# Substitutions in an antibody Fv against myotubularin related protein 7

The surface this antibody Fv covers on myotubularin related protein 7 is built largely from beta strands, with charged and polar side chains lying beside hydrophobic ones.

Target: MEHIRTPKVENVRLVDRVSPKKAALGTLYLTATHVIFVENSPDTRKETWILHSQISTIEKQATTATGCPLLIRCKNFQIIQLIIPQERDCHDVYISLIRLARPGS

Starting Fv: VH: QVQLVQSGAEVKKPGASVKVSCKASGYTSTYAVTHWVRQAPGQGLEWMGETNPRVGIITYNEKFKGKATMTRDTSTSTAYMELSSLRSEDTAVYYCTIGNRRRPGDFYWGQGTLVTVSS VL: DIVMTQTPLSLSVTPGQPASISCRSSQSLVVSEDYTKLEWYLQKPGQSPKLLIYKASDRASGVPDRFSGSGSGTGFTLKISRVEAEDVGVYYCFQTFQSPYTFGGGTKLEIK

A model of the two together, with the target as the first chain:
């Protein structure tokens, strides 16, 4: 059974927790092992790779005019804040991550 | 300097399969995204899907799931697309493209491969 | 799926005269103020498609400045200020905002 409902979500924003007014625009990928965010920056290509096994909590927040917030907290205390433009994509990502990250794995 | 060379034209019977190849020469990035586009005779262009070797993800246009299988051989810088259970409506020119849409000057198209399906 | 609608279907132009091709998307293609995921391609007879415009308005490398793109949201226009014989072919708009990526139906440009 395939655990990943949507392996690629475009136009996702990664919130910069140091400079909250600036969010990086990029593409979100879900693989069998990682959540990957690839920034669309024209100057440098920045990537954020998170092992599913390193995720401690995943929180889907209420959709706003700017999109659907998704908060990923990692076991090493890293926090990743994403804004996914379509509610259905956010739901599919959330469900996929809950199944892949599995508590206690 | 960069060229995409596709395999030659094919004539197939209904029910057969075909594997189209797309070899990059002069291009050094192993991470470039490959797209496949089809064009039926006298018709417009239709995006079929892409392979992203950086993240290991293949994205298909839903219309072609089960019909097309996209693969890549990184040792030869060759992308492949296999079409199964061929029907007459699969007759088309199939193009591959590679490059980075953020750098459109680095975006290249193959010459196209005509696949003809007839009895 | 995002539907891309081009008008006109074909266009016959006297050399040296302007040409205008319209493309409308079924939803907005704007990601941010400076990033609209709309491209224009030209397919000359017997050739592979070739990129003309990306980001709705930016010319690709080597494209003459008589080609210009404009528009935002759902409405886009490709303009050729002075049509030349080498401009003959079929023009396509193309969105990369959302998979599956989709082309417009094409606009055939001919010389009168």
């Amino acid at each position: 059974m395939e655990h990943i409902r949507t392996p690629k979500v475009e136009n996702v924003r990664l919130v910069d927790r140091v400079s909250p007014k600036k969010a990086a625009l990029g593409t979100l990928y879900l693989t069998a092992t990682h959540v990957i965010f690839v920034e669309n920056s024209p100057d440098t290509r920045k990537e954020t790779w998170i092992l599913h096994s390193q995720i401690s909590t995943i929180e889907k927040q209420a959709t706003t005019a700017t999109g659907c917030p998704l908060l990923i907290r990692c076991k090493n205390f890293q926090i990743i804040q994403l804004i996914i433009p379509q509610e259905r994509d956010c739901h599919d990502v959330y469900i996929s991550l809950i199944r892949l990250a599995r508590p206690g794995s | 300097q960069v060229q995409l060379v596709q395999s030659g034209a094919e004539v197939k019977k209904p029910g057969a399969s075909v594997k189209v190849s797309c070899k990059a020469s002069g291009y050094t990035s192993t991470y470039a995204v490959t797209h496949w586009v089809r064009q039926a005779p006298g018709q417009g262009l239709e995006w079929m899907g892409e392979t992203n070797p950086r993240v290991g993800i293949i994205t298909y246009n839903e219309k072609f799931k089960g019909k097309a299988t996209m693969t890549r051989d990184t040792s030869t810088s060759t992308a492949y697309m296999e079409l199964s259970s061929l029907r007459s409506e699969d007759t088309a020119v199939y193009y591959c493209t590679i490059g980075n849409r953020r750098r459109p000057g680095d975006f290249y198209w193959g010459q196209g491969t005509l696949v003809t399906v007839s009895s | 799926d995002i539907v891309m609608t081009q008008t006109p279907l074909s266009l016959s132009v006297t050399p040296g005269q302007p040409a205008s091709i319209s493309c409308r998307s079924s939803q907005s293609l704007v990601v941010s103020e400076d990033y609209t995921k709309l491209e224009w391609y030209l397919q000359k007879p017997g050739q592979s498609p070739k990129l003309l415009i990306y980001k709705a308005s930016d010319r690709a490398s080597g494209v003459p400045d008589r080609f210009s793109g404009s528009g935002s949201g759902t409405g886009f226009t490709l303009k050729i200020s002075r049509v030349e014989a080498e401009d003959v072919g079929v023009y396509y708009c193309f969105q990369t905002f959302q998979s599956p990526y989709t082309f417009g139906g094409g606009t055939k440009l001919e010389i009168k």

Structures and outcomes here are all computed, and nothing has been measured. Binder residues are marked HC (heavy chain) or LC (light chain), and unmarked residues belong to the target. Numbering is sequential along each chain. Each step is made on, and compared with, the parent sequence, meaning the best design so far.

## Step 1: HC I57V

In CDR-H2, HC Ile57 rests against the target's Tyr29 and Thr31. What does trimming it to valine do?

The variant is a better predicted binder and becomes the parent sequence. Valine keeps the Tyr29 contact and gives up Thr31, suggesting that a shorter branched side chain fits more comfortably.

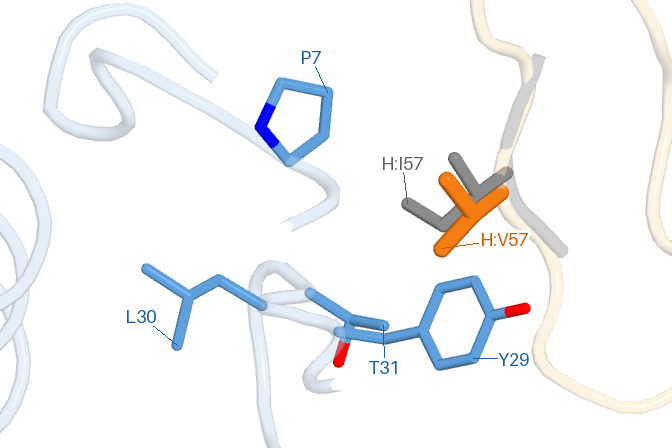
HC I57V, with the old side chain gray, the new one orange, and target Pro7, Tyr29, Leu30 and Thr31 blue. In every panel, a dashed line is a polar contact in that particular model; the text follows the consensus of the predictions, so the two can differ.

## Step 2: HC P53A and HC R101S

Neither HC Pro53 (CDR-H2) nor HC Arg101 (CDR-H3) touches the target consistently. Does changing them to alanine and serine matter?

Predicted binding is about the same, so the parent sequence stays. Neither new residue engages the target, while HC Arg102 trades its Asn40 contacts for packing against Arg45.

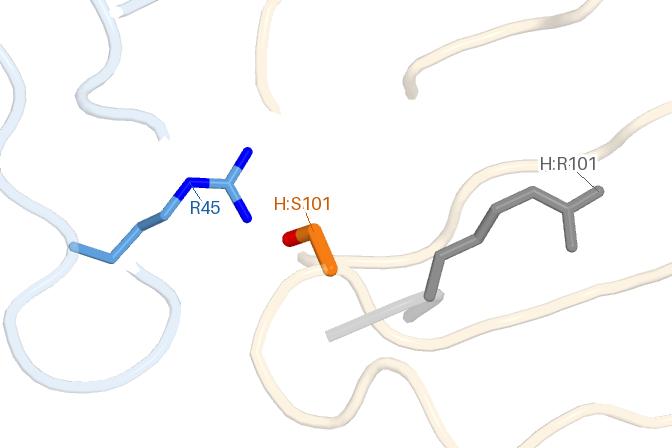
HC R101S near target Arg45, with the old binder overlaid on the new pose.

## Step 3: HC V57A

HC Val57 leans on Tyr29. How does the smaller alanine fare?

The substitution is computed to be unfavorable. Alanine still reaches Tyr29 but probably buries less hydrophobic surface, and HC Arg102 loses contact with Ser41.

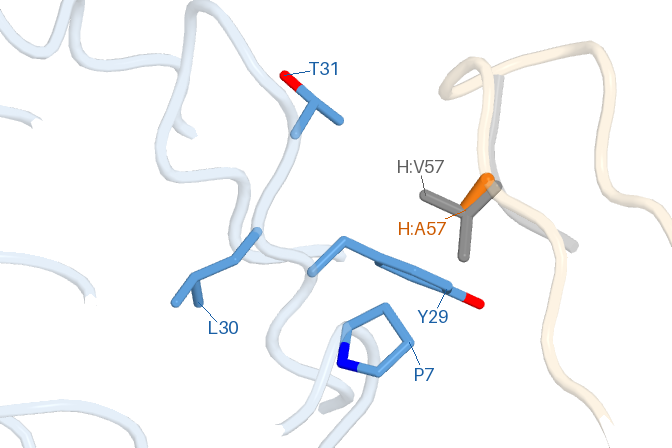
HC V57A with target Pro7, Tyr29, Leu30 and Thr31.

## Step 4: LC S99T

LC Ser99 in CDR-L3 hydrogen-bonds to Glu10. What follows when threonine adds a methyl group?

The calculation finds little difference, and serine stays. Threonine only grazes Lys8 and Glu10, but a new hydrogen bond from LC Gln98 to Gln86 may compensate.

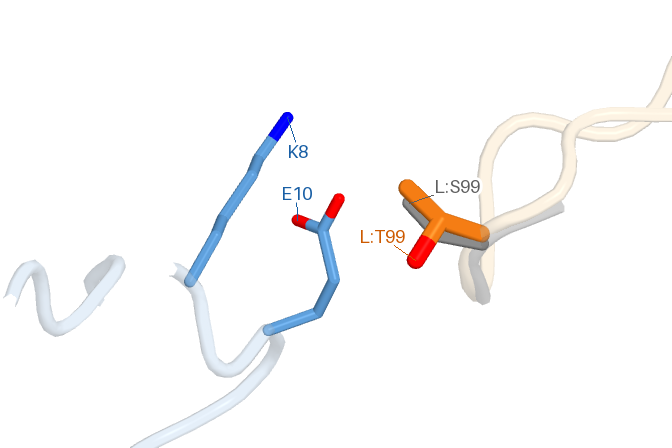
LC S99T beside target Lys8 and Glu10.

## Step 5: HC V57M

What if a long, flexible methionine replaces HC Val57 against Tyr29?

This variant is expected to be a weaker binder. Methionine touches Pro7 as well as Tyr29, but HC Arg102 loses its Ser41 contact and its hydrogen bond to the Asn40 backbone. The extra length may shift how the Fv sits.

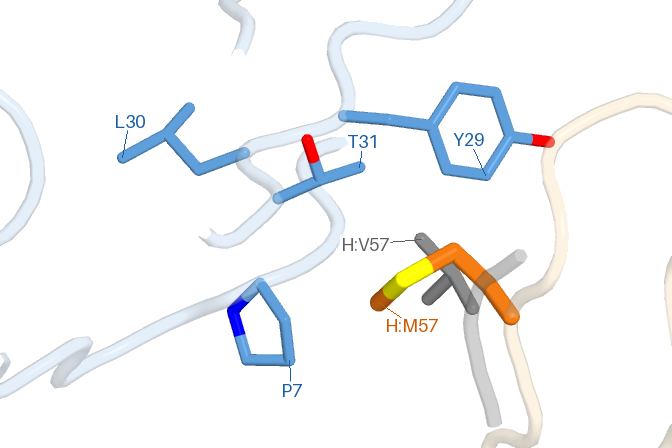
HC V57M with target Pro7, Tyr29, Leu30 and Thr31.

## Step 6: HC V55W

HC Val55 in CDR-H2 sits on a hydrophobic patch formed by Tyr29 and Ile36. How does tryptophan do there?

It is disfavored by the calculation. The ring extends to Val38 and Trp49, while HC Arg102 loses its Asn40 hydrogen bond and Ser41 contact. Covering more of the patch apparently does not repay the cost of accommodating the bulk.

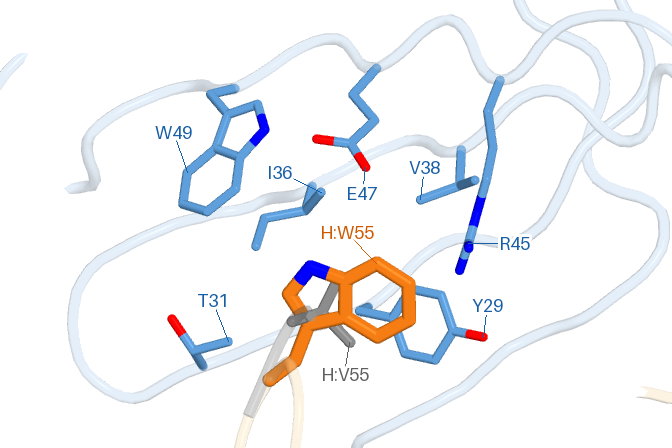
HC V55W among target Tyr29, Ile36, Val38 and Trp49.

## Step 7: LC S99Y

The hydroxyl of LC Ser99 bonds to Glu10. What happens with tyrosine, which carries its hydroxyl on a ring?

The result is a far poorer predicted binder. The complex cannot be modelled reliably, so crowding near Lys8 and Glu10 is only a guess at the cause.

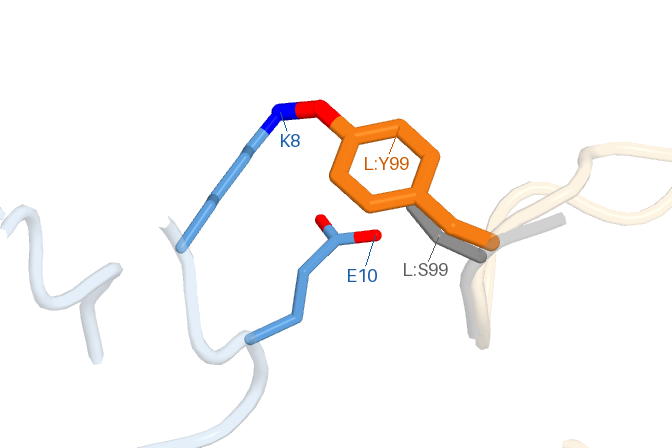
LC S99Y beside target Lys8 and Glu10.

## Step 8: HC N52E

HC Asn52 in CDR-H2 forms a hydrogen bond with Tyr29. What is the effect of glutamate?

It is computed to be strongly unfavorable. No trustworthy arrangement of the complex emerges, though a longer, charged side chain could plausibly disrupt that bond and be costly to bury.

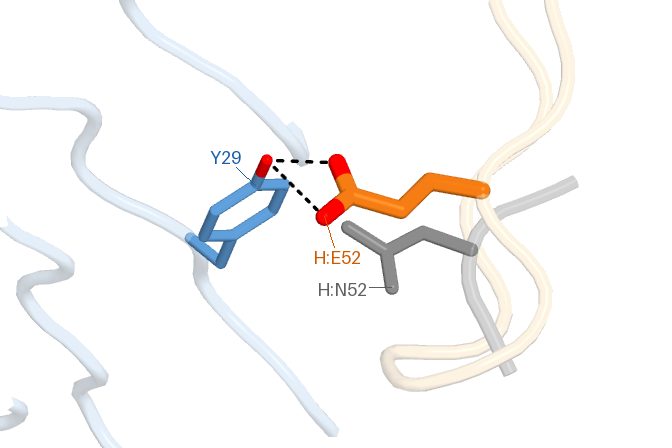
HC N52E next to target Tyr29.

## Step 9: HC V57F

Phenylalanine offers an aromatic ring where HC Val57 meets Tyr29. How does it compare?

The variant is expected to be a much weaker binder. Its placement on the target is too uncertain to read contacts from, but excess bulk would agree with the isoleucine and methionine results.

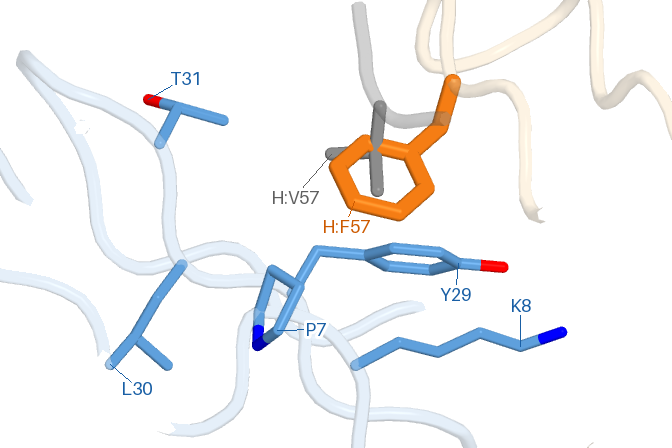
HC V57F with target Pro7, Lys8, Tyr29 and Thr31.

## Step 10: HC V57F and LC T36I

LC Thr36 in CDR-L1 has no stable target contact. What if it becomes isoleucine while phenylalanine again replaces HC Val57 on Tyr29?

The pair is strongly disfavored by the calculation. Phenylalanine contacts Pro7, Lys8 and Tyr29, and the isoleucine stays unengaged. LC Ser99 gains a backbone hydrogen bond to Glu10, while HC Arg102 loses its bond to Asn40. Given step 9, phenylalanine is the likely cause.

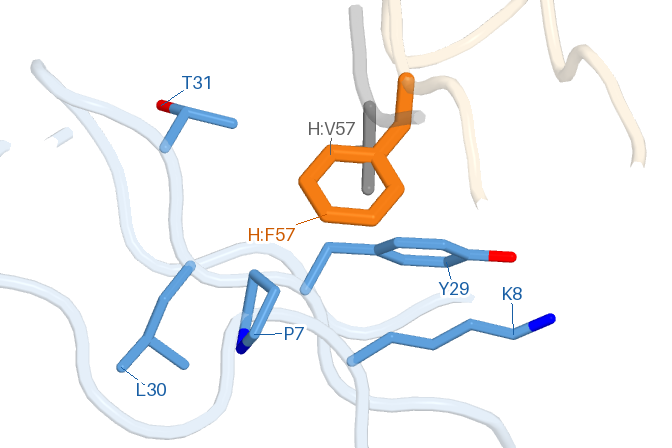
HC V57F in the double variant, with target Pro7, Lys8 and Tyr29.

## Step 11: HC R54V

HC Arg54 in CDR-H2 lies against Glu47 and forms a salt bridge with it. How does valine fare?

It gives a poorer predicted binder. Valine merely brushes Glu47 and Trp49, and HC Arg102 loses its Asn40 hydrogen bond and Ser41 contact. The missing charge pair is the simplest explanation.

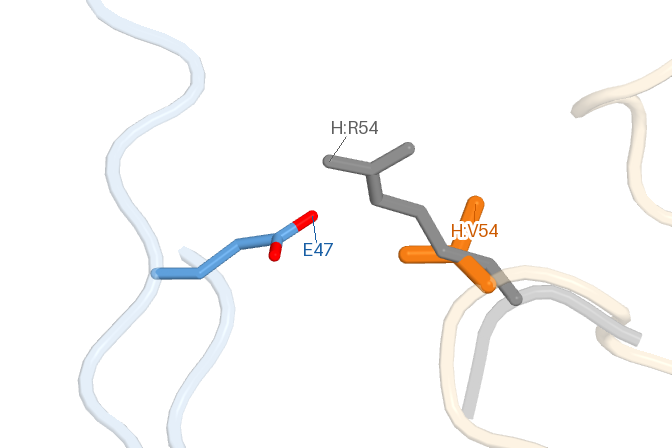
HC R54V facing target Glu47.

## Step 12: HC R102K

HC Arg102 in CDR-H3 lies along the loop of Asn40, Ser41 and Pro42, hydrogen-bonding to the Asn40 backbone. What does lysine change?

The substitution is computed to be roughly neutral and is not kept. Lysine makes no lasting contact, LC Lys37 loses its hydrogen bond to Asn11, and LC Ser99 gains a backbone bond to Glu10. Arginine's hold on this loop may be worth little.

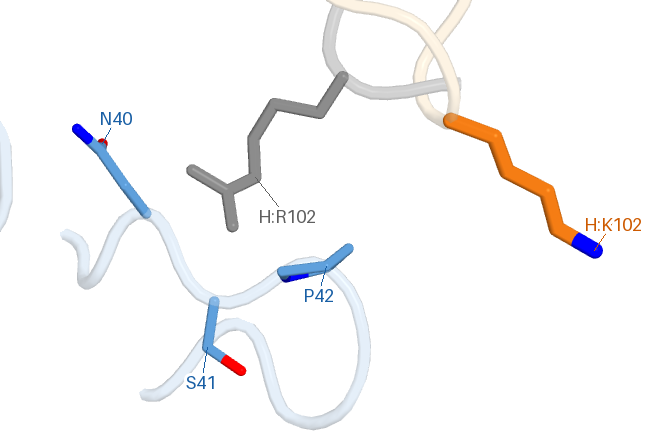
HC R102K by target Asn40, Ser41 and Pro42.

## Step 13: LC T96S

LC Thr96 in CDR-L3 only skims Glu10. What comes of replacing it with serine?

Predicted binding hardly moves, and the parent sequence stands. Serine is equally peripheral. HC Arg102 loses its Asn40 and Ser41 contacts here too, so similar losses probably do not explain the earlier setbacks.

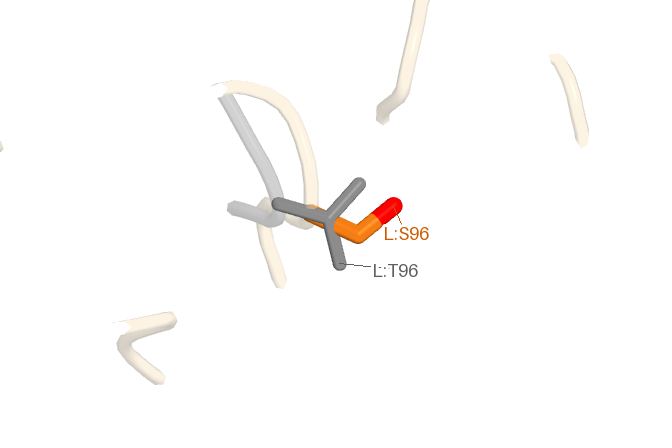
LC T96S, with no target residue near enough to draw.

## Step 14: HC T59R

HC Thr59 in CDR-H2 rests against Lys8. How does arginine do in its place?

The calculation disfavors it. Arginine scarcely meets Lys8, perhaps because their positive charges repel. LC Ser99 gains a backbone bond to Glu10, and HC Arg102 loosens its hold on the loop.

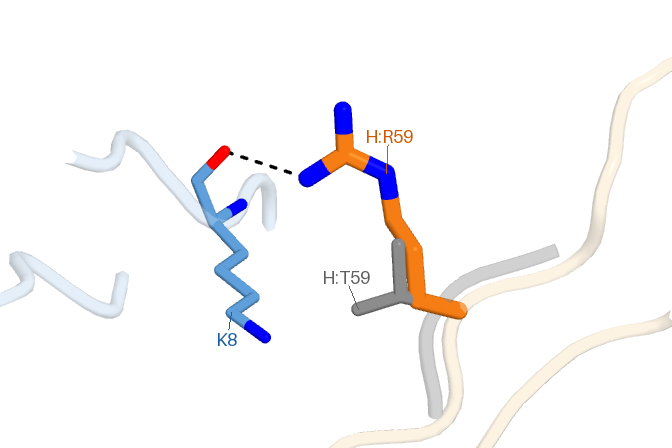
HC T59R near target Lys8.

## Step 15: LC V31A

LC Val31 in CDR-L1 contacts Asn11 and Leu25. What does shortening it to alanine do?

The variant is expected to be a stronger binder and becomes the parent sequence. The old packing gives way to a hydrogen bond from the alanine backbone to Arg13. LC Tyr35 now touches Asn40, while HC Arg102 leaves Ser41. A smaller side chain may let the CDR-L1 backbone approach more closely.

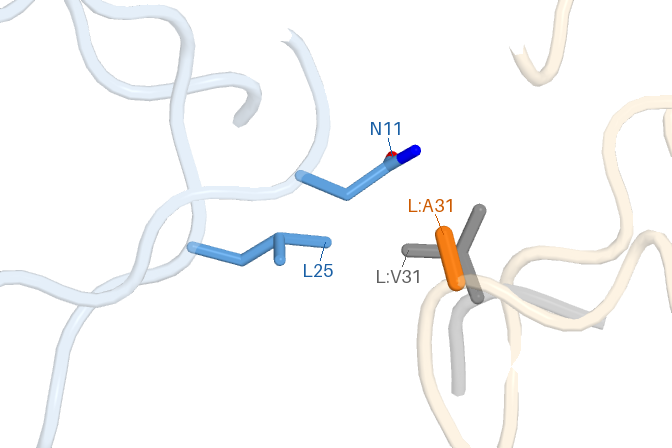
LC V31A with target Asn11 and Leu25.

## Step 16: HC I58F and LC S99H

HC Ile58 in CDR-H2 grazes Pro7, and LC Ser99 now hydrogen-bonds to Lys8 and Glu10. What if they become phenylalanine and histidine, respectively?

Together they are computed to be highly unfavorable. Phenylalanine finds no stable contact, and histidine packs against and bonds to Lys8 but loses Glu10. HC Thr59 leaves Lys8, while HC Val55 gains Trp49 and LC Tyr35 gains Leu25. Bulk at LC 99 would echo step 7, but neither substitution is tested alone.

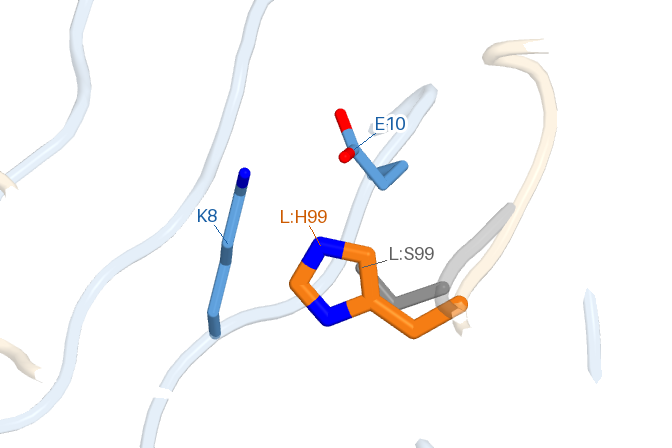
LC S99H beside target Lys8 and Glu10.

## Step 17: HC V55I

HC Val55 covers Tyr29 and Ile36. How does isoleucine, just a carbon larger, compare?

It makes a poorer predicted binder. Isoleucine keeps those contacts and adds Trp49, and LC Tyr35 gains Leu25. The contacts do not explain the decline, although tryptophan's result also suggests limited room.

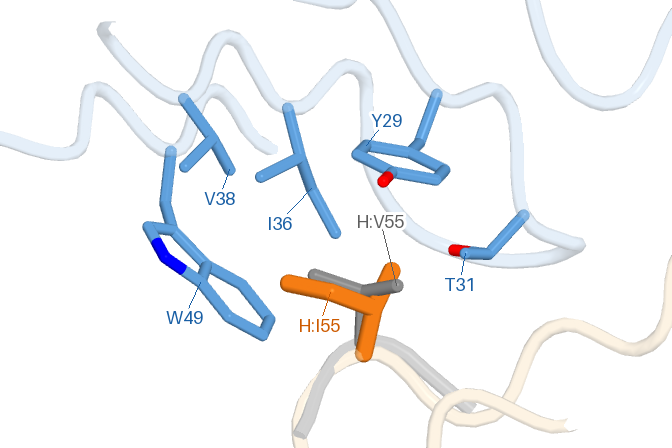
HC V55I among target Tyr29, Ile36, Val38 and Trp49.

## Step 18: HC R102Y and LC S32N

HC Arg102 now lies against Asn40 and Pro42, and LC Ser32 in CDR-L1 brushes Leu25. What happens when they become tyrosine and asparagine, respectively?

The pair is favored by the calculation and is kept. Tyrosine hydrogen-bonds to Asn40 and packs against Asn40 and Ser41, while asparagine lightly touches Arg13 and Leu25. HC Asn100 bonds to the Ser41 backbone, HC Arg103 meets Pro42, and LC Ala31 meets Leu25. Better seating of CDR-H3 is a plausible reason, but the credit cannot be divided between the substitutions.

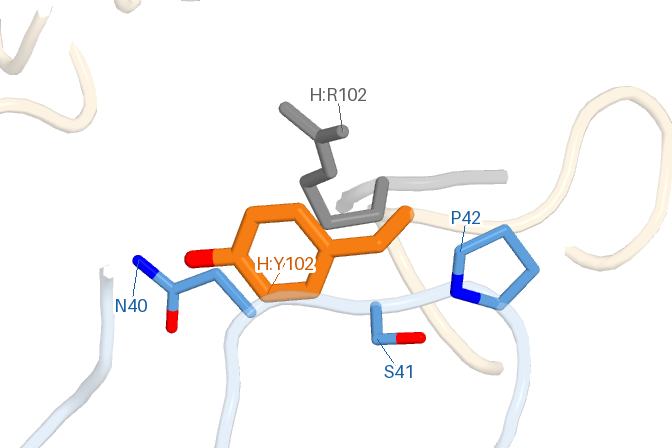
HC R102Y by target Asn40, Ser41 and Pro42.

## The resulting design

The best design overall carries HC I57V, HC R102Y, LC V31A and LC S32N. It is a far better predicted binder than the starting Fv, although its interface is modelled with only moderate confidence.

Final Fv: VH: QVQLVQSGAEVKKPGASVKVSCKASGYTSTYAVTHWVRQAPGQGLEWMGETNPRVGVITYNEKFKGKATMTRDTSTSTAYMELSSLRSEDTAVYYCTIGNRYRPGDFYWGQGTLVTVSS VL: DIVMTQTPLSLSVTPGQPASISCRSSQSLVANEDYTKLEWYLQKPGQSPKLLIYKASDRASGVPDRFSGSGSGTGFTLKISRVEAEDVGVYYCFQTFQSPYTFGGGTKLEIK

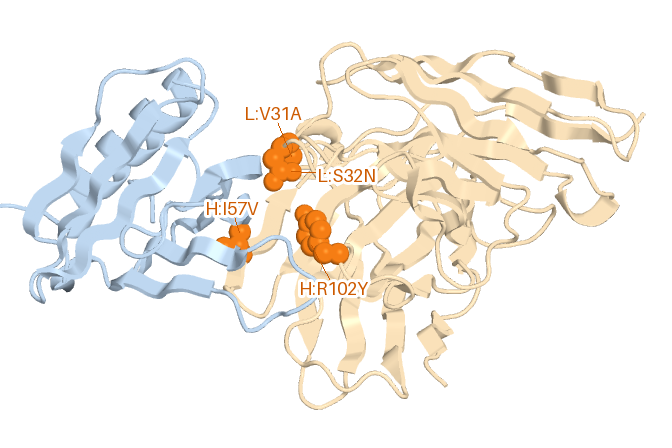
The final complex, with the target pale blue, the binder pale orange and the changed side chains as orange spheres.

## What this target wants from a binder

Around Tyr29 and Ile36, the predictions favor compact hydrophobic side chains. Valine is preferred at HC 55 and HC 57 over every larger residue tried, while alanine appears too small at HC 57.

They also favor keeping the polar partners HC Asn52 for Tyr29 and HC Arg54 for Glu47, along with threonine at HC 59 and a small hydroxyl side chain at LC 99. HC Glu50, LC Lys37, LC Phe97 and LC Tyr101 hold the stretch containing Lys8, Glu10 and Asn11 in the model, but are never varied.

Near Arg13 and Leu25, alanine is favored at LC 31. Tyrosine at HC 102, facing the Asn40 loop, is favored in combination with asparagine at LC 32.

The predictions argue against bulk at HC 55, HC 57 or LC 99, glutamate at HC 52, arginine at HC 59, and giving up the Glu47 salt bridge. On this surface, a side chain that touches more of the target often gives a poorer predicted binder.